Redesigning a nanobody against ParE

The target is the plasmid stabilization system protein ParE from Flavobacteriaceae: MAGKQEKLVVEWTKTAEIQFFHILNYWTERNKSTRYAENLTELVWERTEFIAENPYASIEIVLQDVRKATLGHFSIFYRIGESKILIMAFWDNRQDPEKLYSILKNDNFR

The starting binder is a nanobody of 113 residues: QVQLQESGGGLVQAGGSLRLSCAASGNTFSIGFIGWYRQAPGKEREFVAAINWDGETLYADSVKGRFTISRDNAKNTVYLQMNSLKPEDTAVYYCASPSTNYWGQGTQVTVSS

Predicted complex (target, then binder):
């Protein structure tokens, strides 16, 4: 069995971490409970684990070498590196797509 | 490979204090988003507190006002200061970050009445 198979390490850009943390804070304050944030964090870790095991399964988007994986109303944008998956954005799909494009285009300045 | 190592647990009387540390080691990786989680025997793992790269924080309602998470980027370490401890805080405490994708062995905190 492949329990210790070579697996890409998941790493997040500062931008992606801030986006994710902001969403957790938003729902915690709105719901007056961390339950949603806890559940979303578990789903995100499961999804990023799947990405690390299956890096090419998601669709490459217009920006070269950037792939998109969905998770409910959110999208996870990532690049595949030599030994890692770099999470570039964690995005609420209902937000302004121009802002998303700017983030993905300029992320190599983090 | 980056590893996170928890330390600082122990036995303390109710009302007491402990400070937990989560140190990153193993490569040039800088600690970014770090969360503290805890698990008591027979219970699901639950969120305690988190801090991001910029120092913004998030706390579970059960620990707000009693616990403080902080970071020292120069030491690549995150701290959880736990004050006014209650027997309900008894658990193994884990730190984790998205970039490690794993839970360490944790540090035991036991609060006696």
């Amino acid at each position: 069995m492949a329990g210790k198979q070579e697996k890409l390490v998941v790493e997040w850009t500062k931008t992606a971490e801030i986006q994710f943390f902001h969403i957790l804070n938003y729902w915690t304050e709105r719901n007056k409970s961390t339950r949603y944030a806890e559940n979303l964090t578990e789903l995100v870790w499961e999804r990023t684990e799947f990405i690390a095991e299956n890096p090419y399964a998601s669709i490459e988007i217009v920006l070269q070498d950037v792939r998109k994986a969905t998770l409910g109303h959110f999208s996870i944008f990532y690049r595949i590196g030599e030994s890692k998956i770099l999470i570039m954005a964690f995005w609420d799909n209902r937000q302004d797509p121009e802002k998303l494009y700017s983030i993905l285009k300029n992320d190599n300045f983090r | 490979q980056v590893q996170l190592q928890e330390s600082g647990g122990g036995l303390v009387q109710a009302g007491g204090s402990l400070r937990l540390s989560c140190a990153a080691s193993g490569n040039t990786f800088s600690i970014g988003f770090i969360g503290w989680y805890r698990q008591a025997p027979g219970k699901e793992r639950e969120f305690v507190a988190a801090i991001n790269w910029d120092g913004e924080t998030l706390y579970a309602d059960s620990v707000k006002g009693r616990f403080t998470i902080s970071r020292d980027n120069a030491k690549n370490t995150v701290y959880l200061q736990m004050n006014s401890l209650k027997p309900e805080d008894t658990a193994v405490y884990y730190c984790a970050s998205p970039s490690t994708n794993y839970w360490g062995q944790g540090t035991q905190v036991t609060v006696s009445s």

The site on ParE is mostly helical. One stretch offers a hydrophobic patch of I18, F20, F21 and L24 beside the acidic E17. Another presents W45 among the glutamates E42, E46 and E49, and a strand adds V9 to W12. At the start, the nanobody's CDR1 and CDR2 loops gather around target F21, while CDR3 lies against target W45. Numbering runs sequentially along each chain and follows no antibody scheme.

Every structure here, and every gain, loss or tie in binding, is a computational estimate rather than a measurement. Each mutant is compared with the reference, meaning the best design so far.

In our computational screen, A50L+L58Y is predicted to weaken binding. In the starting binder, A50 touches target F21, and L58 lies across target F21, N25 and T28. The mutant cannot be placed reliably on ParE. Both replacements add bulk, so crowding is plausible, though either could be responsible.

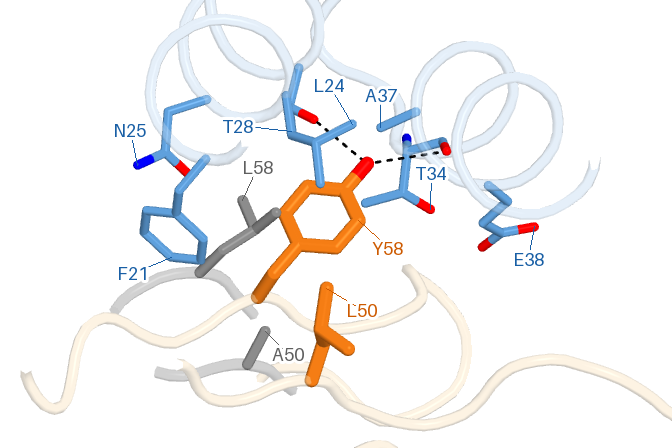
Binder replacements A50L and L58Y near target F21, L24, N25, T28, T34, A37 and E38, with old side chains gray, new ones orange and target residues blue. The close-ups each come from a single predicted structure, whose polar contacts are dashed; some don't hold up in repeat predictions, and the text doesn't count them.

L58A+P98F is expected to leave the strength of the complex about unchanged. Alanine at binder position 58 keeps only the contact with target F21, while the CDR3 phenylalanine reaches target F20 and T41 as well as the W45 that proline touches. Binder S99 also gains a hydrogen bond to target E17. Gains and losses may cancel, and the starting design remains the reference.

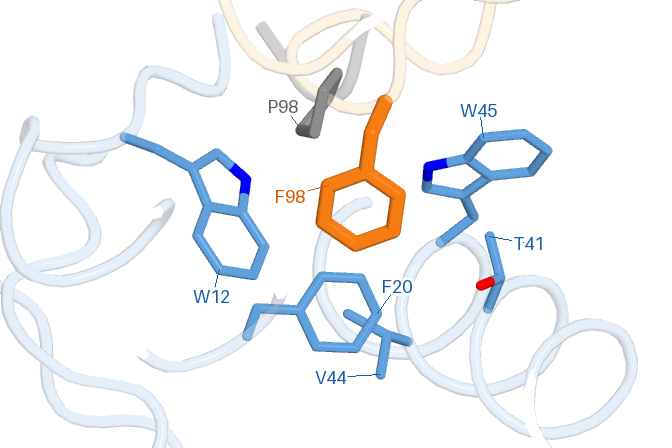
Binder P98F with target W12, F20, T41, V44 and W45.

With D54L, predicted binding is impaired. This CDR2 aspartate only grazes target I18, and the mutant has no dependable bound structure, so the contacts do not explain the loss.

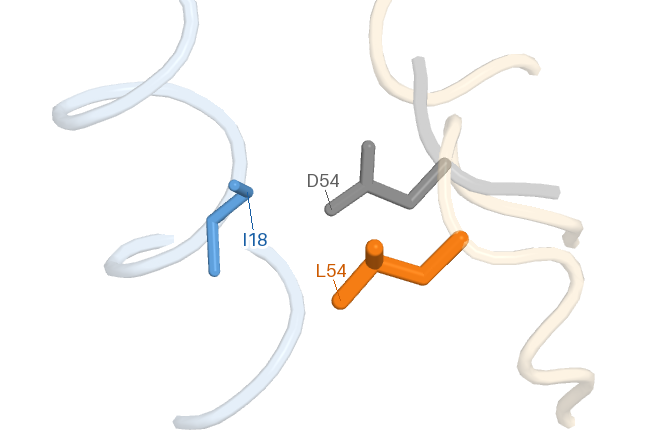
Binder D54L beside target I18.

If F33N+W53I is made, the reference is predicted to be outperformed. In CDR1, F33 rests against target F20, F21 and L24 and uses its backbone to hydrogen bond to target E17. Asparagine gives up some hydrophobic contact, but stays against F21 and bonds to both the side chain and backbone of E17. In CDR2, isoleucine keeps the tryptophan's contact with target K14 and adds I18. Binder S99 gains a bond to target E17 too. Better polar pairing and better hydrophobic fit could each contribute, and both replacements are carried forward.

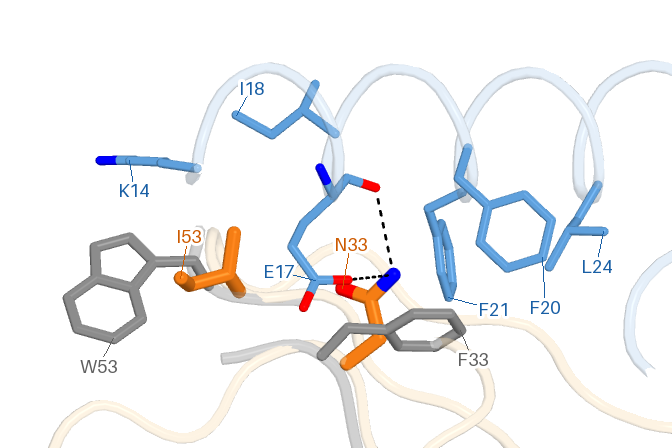
Binder F33N and W53I with target K14, E17, I18, F20, F21 and L24.

Put simply, N33D+L58V is predicted to make the binder stick far less tightly. In the reference, N33 bonds to target E17 and L58 touches target F21 and T28, but the mutant's placement is uncertain. Aspartate would swap a hydrogen bond donor for a negative charge beside a glutamate, and valine has less reach than leucine. Either could hurt.

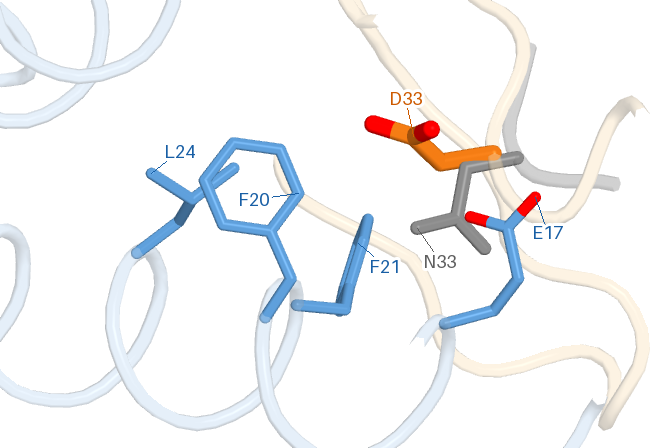
Binder N33D, laid onto the reference pose, with target E17, F20, F21 and L24.

Our screen predicts that N33Y+T100F greatly weakens binding. No trustworthy complex emerges. Tyrosine removes the small amide that pairs with target E17, and phenylalanine puts a large ring where binder T100 only brushes target V10, W12 and W45. Lost bonds and crowding are both possible causes.

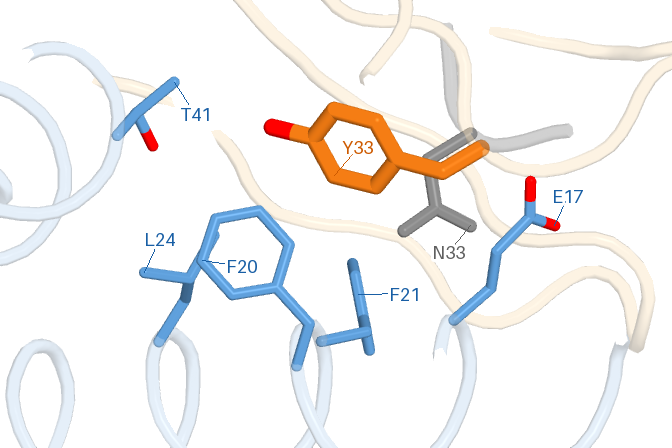
Binder N33Y with target E17, F20, F21, L24 and T41.

L58I+P98T is expected to strengthen the complex. At binder position 58, leucine touches target F21 and T28, whereas isoleucine covers F21, L24 and N25. Binder P98 has a backbone hydrogen bond to target W45, while threonine makes only glancing contact with target F20, T41 and W45. These contacts do not settle which replacement matters more. The pair joins the reference.

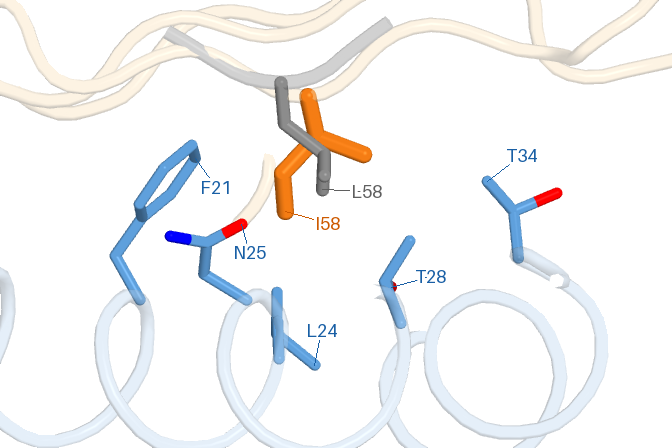
Binder L58I with target F21, L24, N25, T28 and T34.

Under A50V+N52I, modelled binding is severely impaired. Both original CDR2 residues sit against target F21. Isoleucine still does, but valine hardly reaches it, and the nanobody shifts. Binder N33 loses its packing against target E17, and binder I53 comes away from target K14 and I18. The space around F21 may be too tight for this pair of branched side chains.

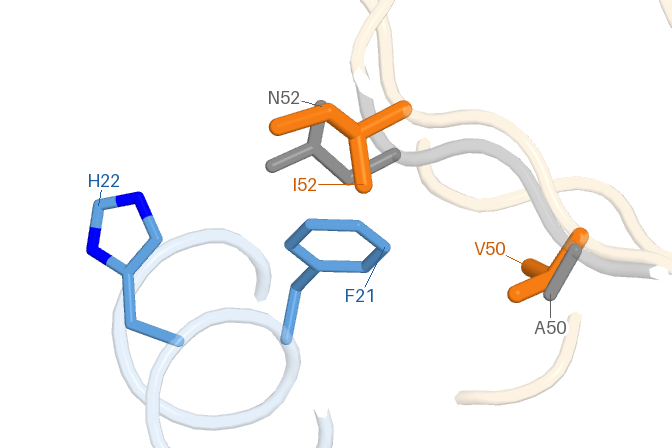
Binder A50V and N52I with target F21 and H22.

If I58V+Y59N goes ahead, the reference is expected to remain the better binder. Valine holds target F21 but lets go of L24 and N25, and asparagine loses the tyrosine's faint contact with target T34. The nanobody moves, parting its A50 from target F21. Thinner coverage of the hydrophobic patch is a possible cause, although the lost tyrosine could also matter.

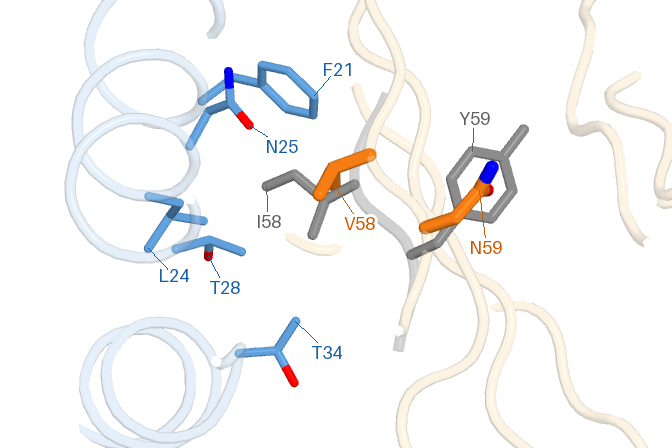
Binder I58V and Y59N with target F21, L24, N25, T28 and T34.

In short, N101R is predicted to make the binder stick more tightly. This CDR3 asparagine touches target W45 and hydrogen bonds to target E49. Arginine stays against W45 and forms salt bridges with both target E42 and E49, so its length and positive charge appear well matched to this acidic helix. Nearby, binder A96 meets target W45, and binder T98 takes over from S99 in contacting target W12 and E17. R101 is carried forward.

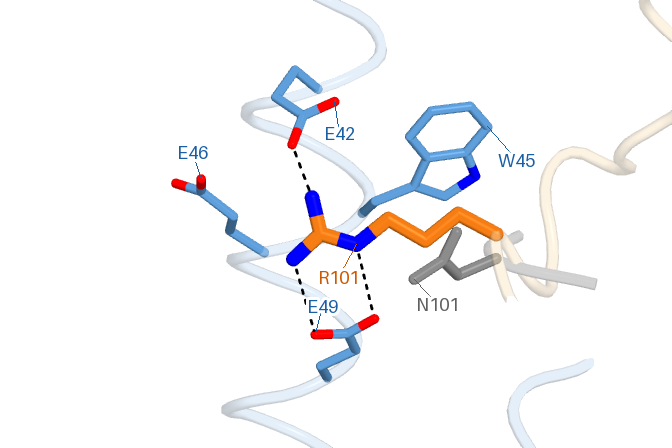
Binder N101R with target E42, W45, E46 and E49.

In the screen, F29Y+T98L is predicted to leave binding about the same. Binder position 29 has no lasting contact with ParE either way. At position 98, leucine trades threonine's contacts with target W12, E17 and F20 for one with F21, keeping the backbone bond to target W45. Binder S99 regains target W12 and E17 but releases V10, and binder Y37 and A96 leave target W45. This looks like an even exchange, and neither replacement is kept.

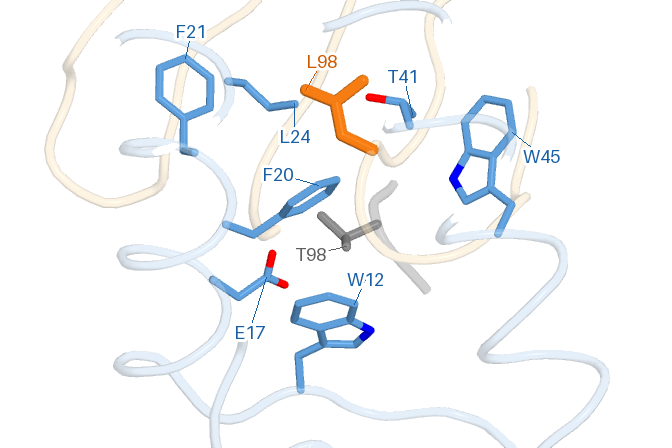
Binder T98L with target W12, E17, F20, F21, L24, T41 and W45.

I58T is expected to weaken the complex sharply. Isoleucine covers target F21, L24 and N25, and with threonine no convincing bound arrangement is found. As the only replacement, it suggests that a smaller, more polar side chain suits this patch poorly.

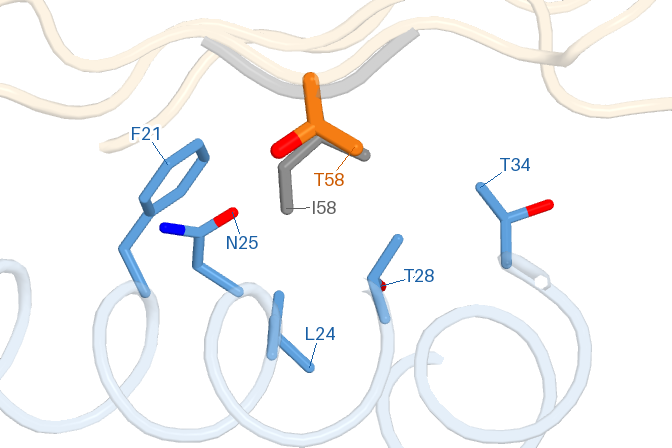
Binder I58T, laid onto the reference pose, with target F21, L24, N25, T28 and T34.

With I58L, predicted binding is preserved. Leucine covers the same target residues as isoleucine and adds T28, so either seems to serve. This hints that P98T contributed to the earlier gain from L58I+P98T, though the background has since changed. The reference keeps I58.

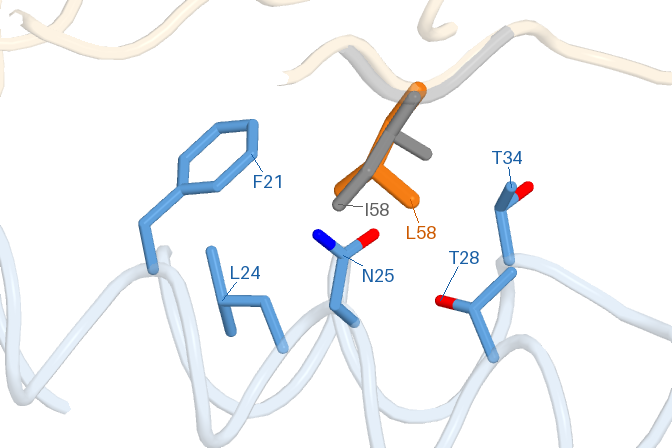
Binder I58L with target F21, L24, N25, T28 and T34.

If F29Y+I34M+T98L is made, the mutant is predicted to roughly match the reference. Binder positions 29 and 34 make no consistent target contact before or after. Binder L98 again moves to target F21, while S99 picks up target W12 and E17 and releases V10. Binder A96 and S97 lose their contacts with target W45. CDR3 again seems to compensate, and the reference stands.

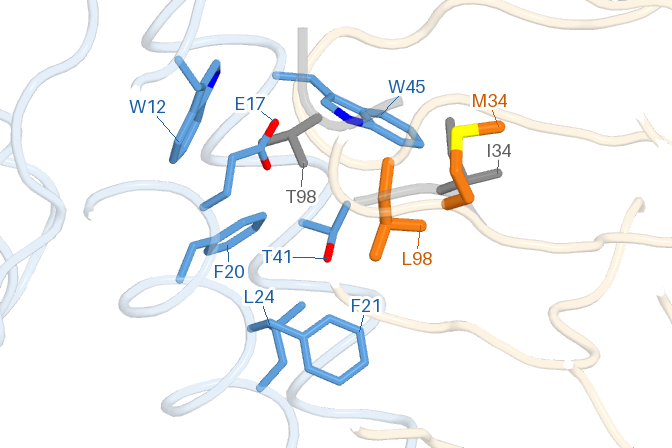
Binder T98L and I34M with target W12, E17, F20, F21, L24, T41 and W45.

Put simply, F29Y+N52S+D54L is predicted to tighten binding. Binder Y29 still has no stable contact, and serine at position 52 touches target F21 as asparagine does. At position 54, leucine turns a marginal contact with target I18 into hydrophobic packing. That is a tempting explanation, but D54L alone lowers predicted binding in the starting design. It may depend on its smaller neighbours, S52 and I53, though no mutant isolates this. All three replacements are kept.

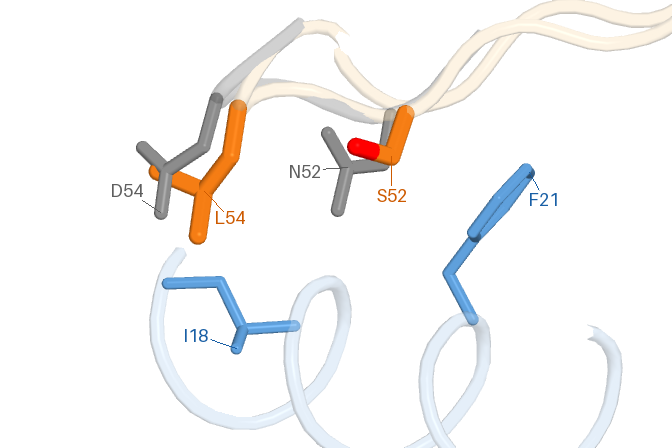
Binder N52S and D54L with target I18 and F21.

Our screen predicts weaker binding for L54P+R101K. Proline keeps the leucine's contact with target I18. Lysine remains against target W45 but lacks arginine's salt bridges to E42 and E49, while binder I53 gains a contact with target E17. The missing bridges are a likely cause, although proline could also strain CDR2. Neither replacement is kept.

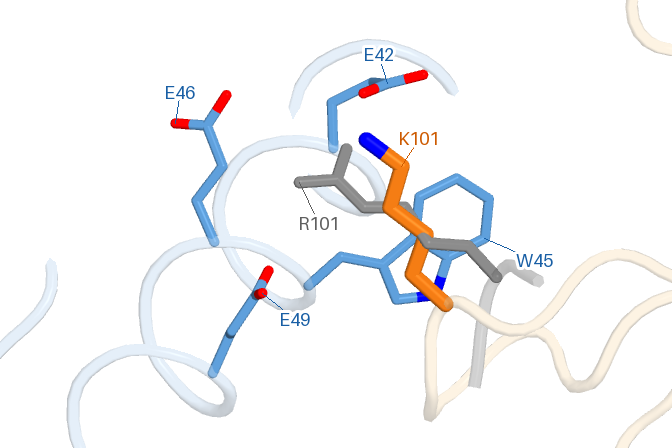
Binder R101K with target E42, W45, E46 and E49.

The best design overall is F29Y+F33N+N52S+W53I+D54L+L58I+P98T+N101R. It is predicted to bind far better than the starting nanobody, with a confidently modelled interface.

Its sequence is: QVQLQESGGGLVQAGGSLRLSCAASGNTYSIGNIGWYRQAPGKEREFVAAISILGETIYADSVKGRFTISRDNAKNTVYLQMNSLKPEDTAVYYCASTSTRYWGQGTQVTVSS

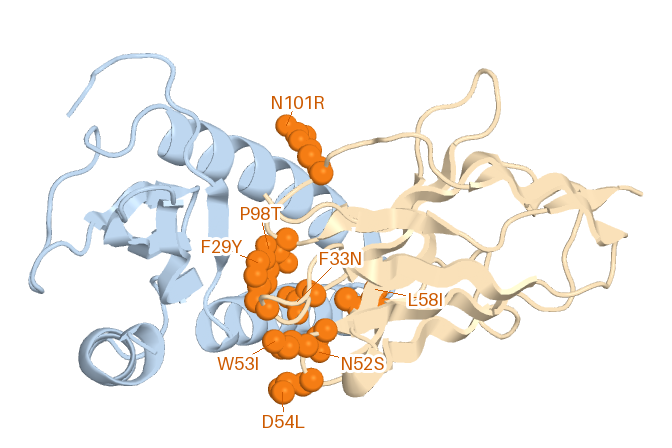
The whole final complex, with the target pale blue, the binder pale orange and side chains that differ from the start as orange spheres.

The predictions favor a binder that covers ParE's hydrophobic residues while giving the neighbouring glutamates partners. The clearest case is arginine at binder position 101, lying against target W45 and bridging E42 and E49. Around target E17, they favor hydrogen bond donors, supplied by binder N33 together with T98 or S99. Target F21 and L24 are best served by isoleucine or leucine at binder position 58, with small residues at 50 and 52. Aliphatic side chains at binder positions 53 and 54 suit target K14 and I18, though that support comes only from combined replacements.

The predictions argue most directly against threonine at binder position 58. With less certainty about the individual culprit, they also disfavor aspartate or tyrosine at 33, added bulk at 50 or 100, isoleucine at 52, valine or tyrosine at 58, and proline at 54 paired with lysine at 101.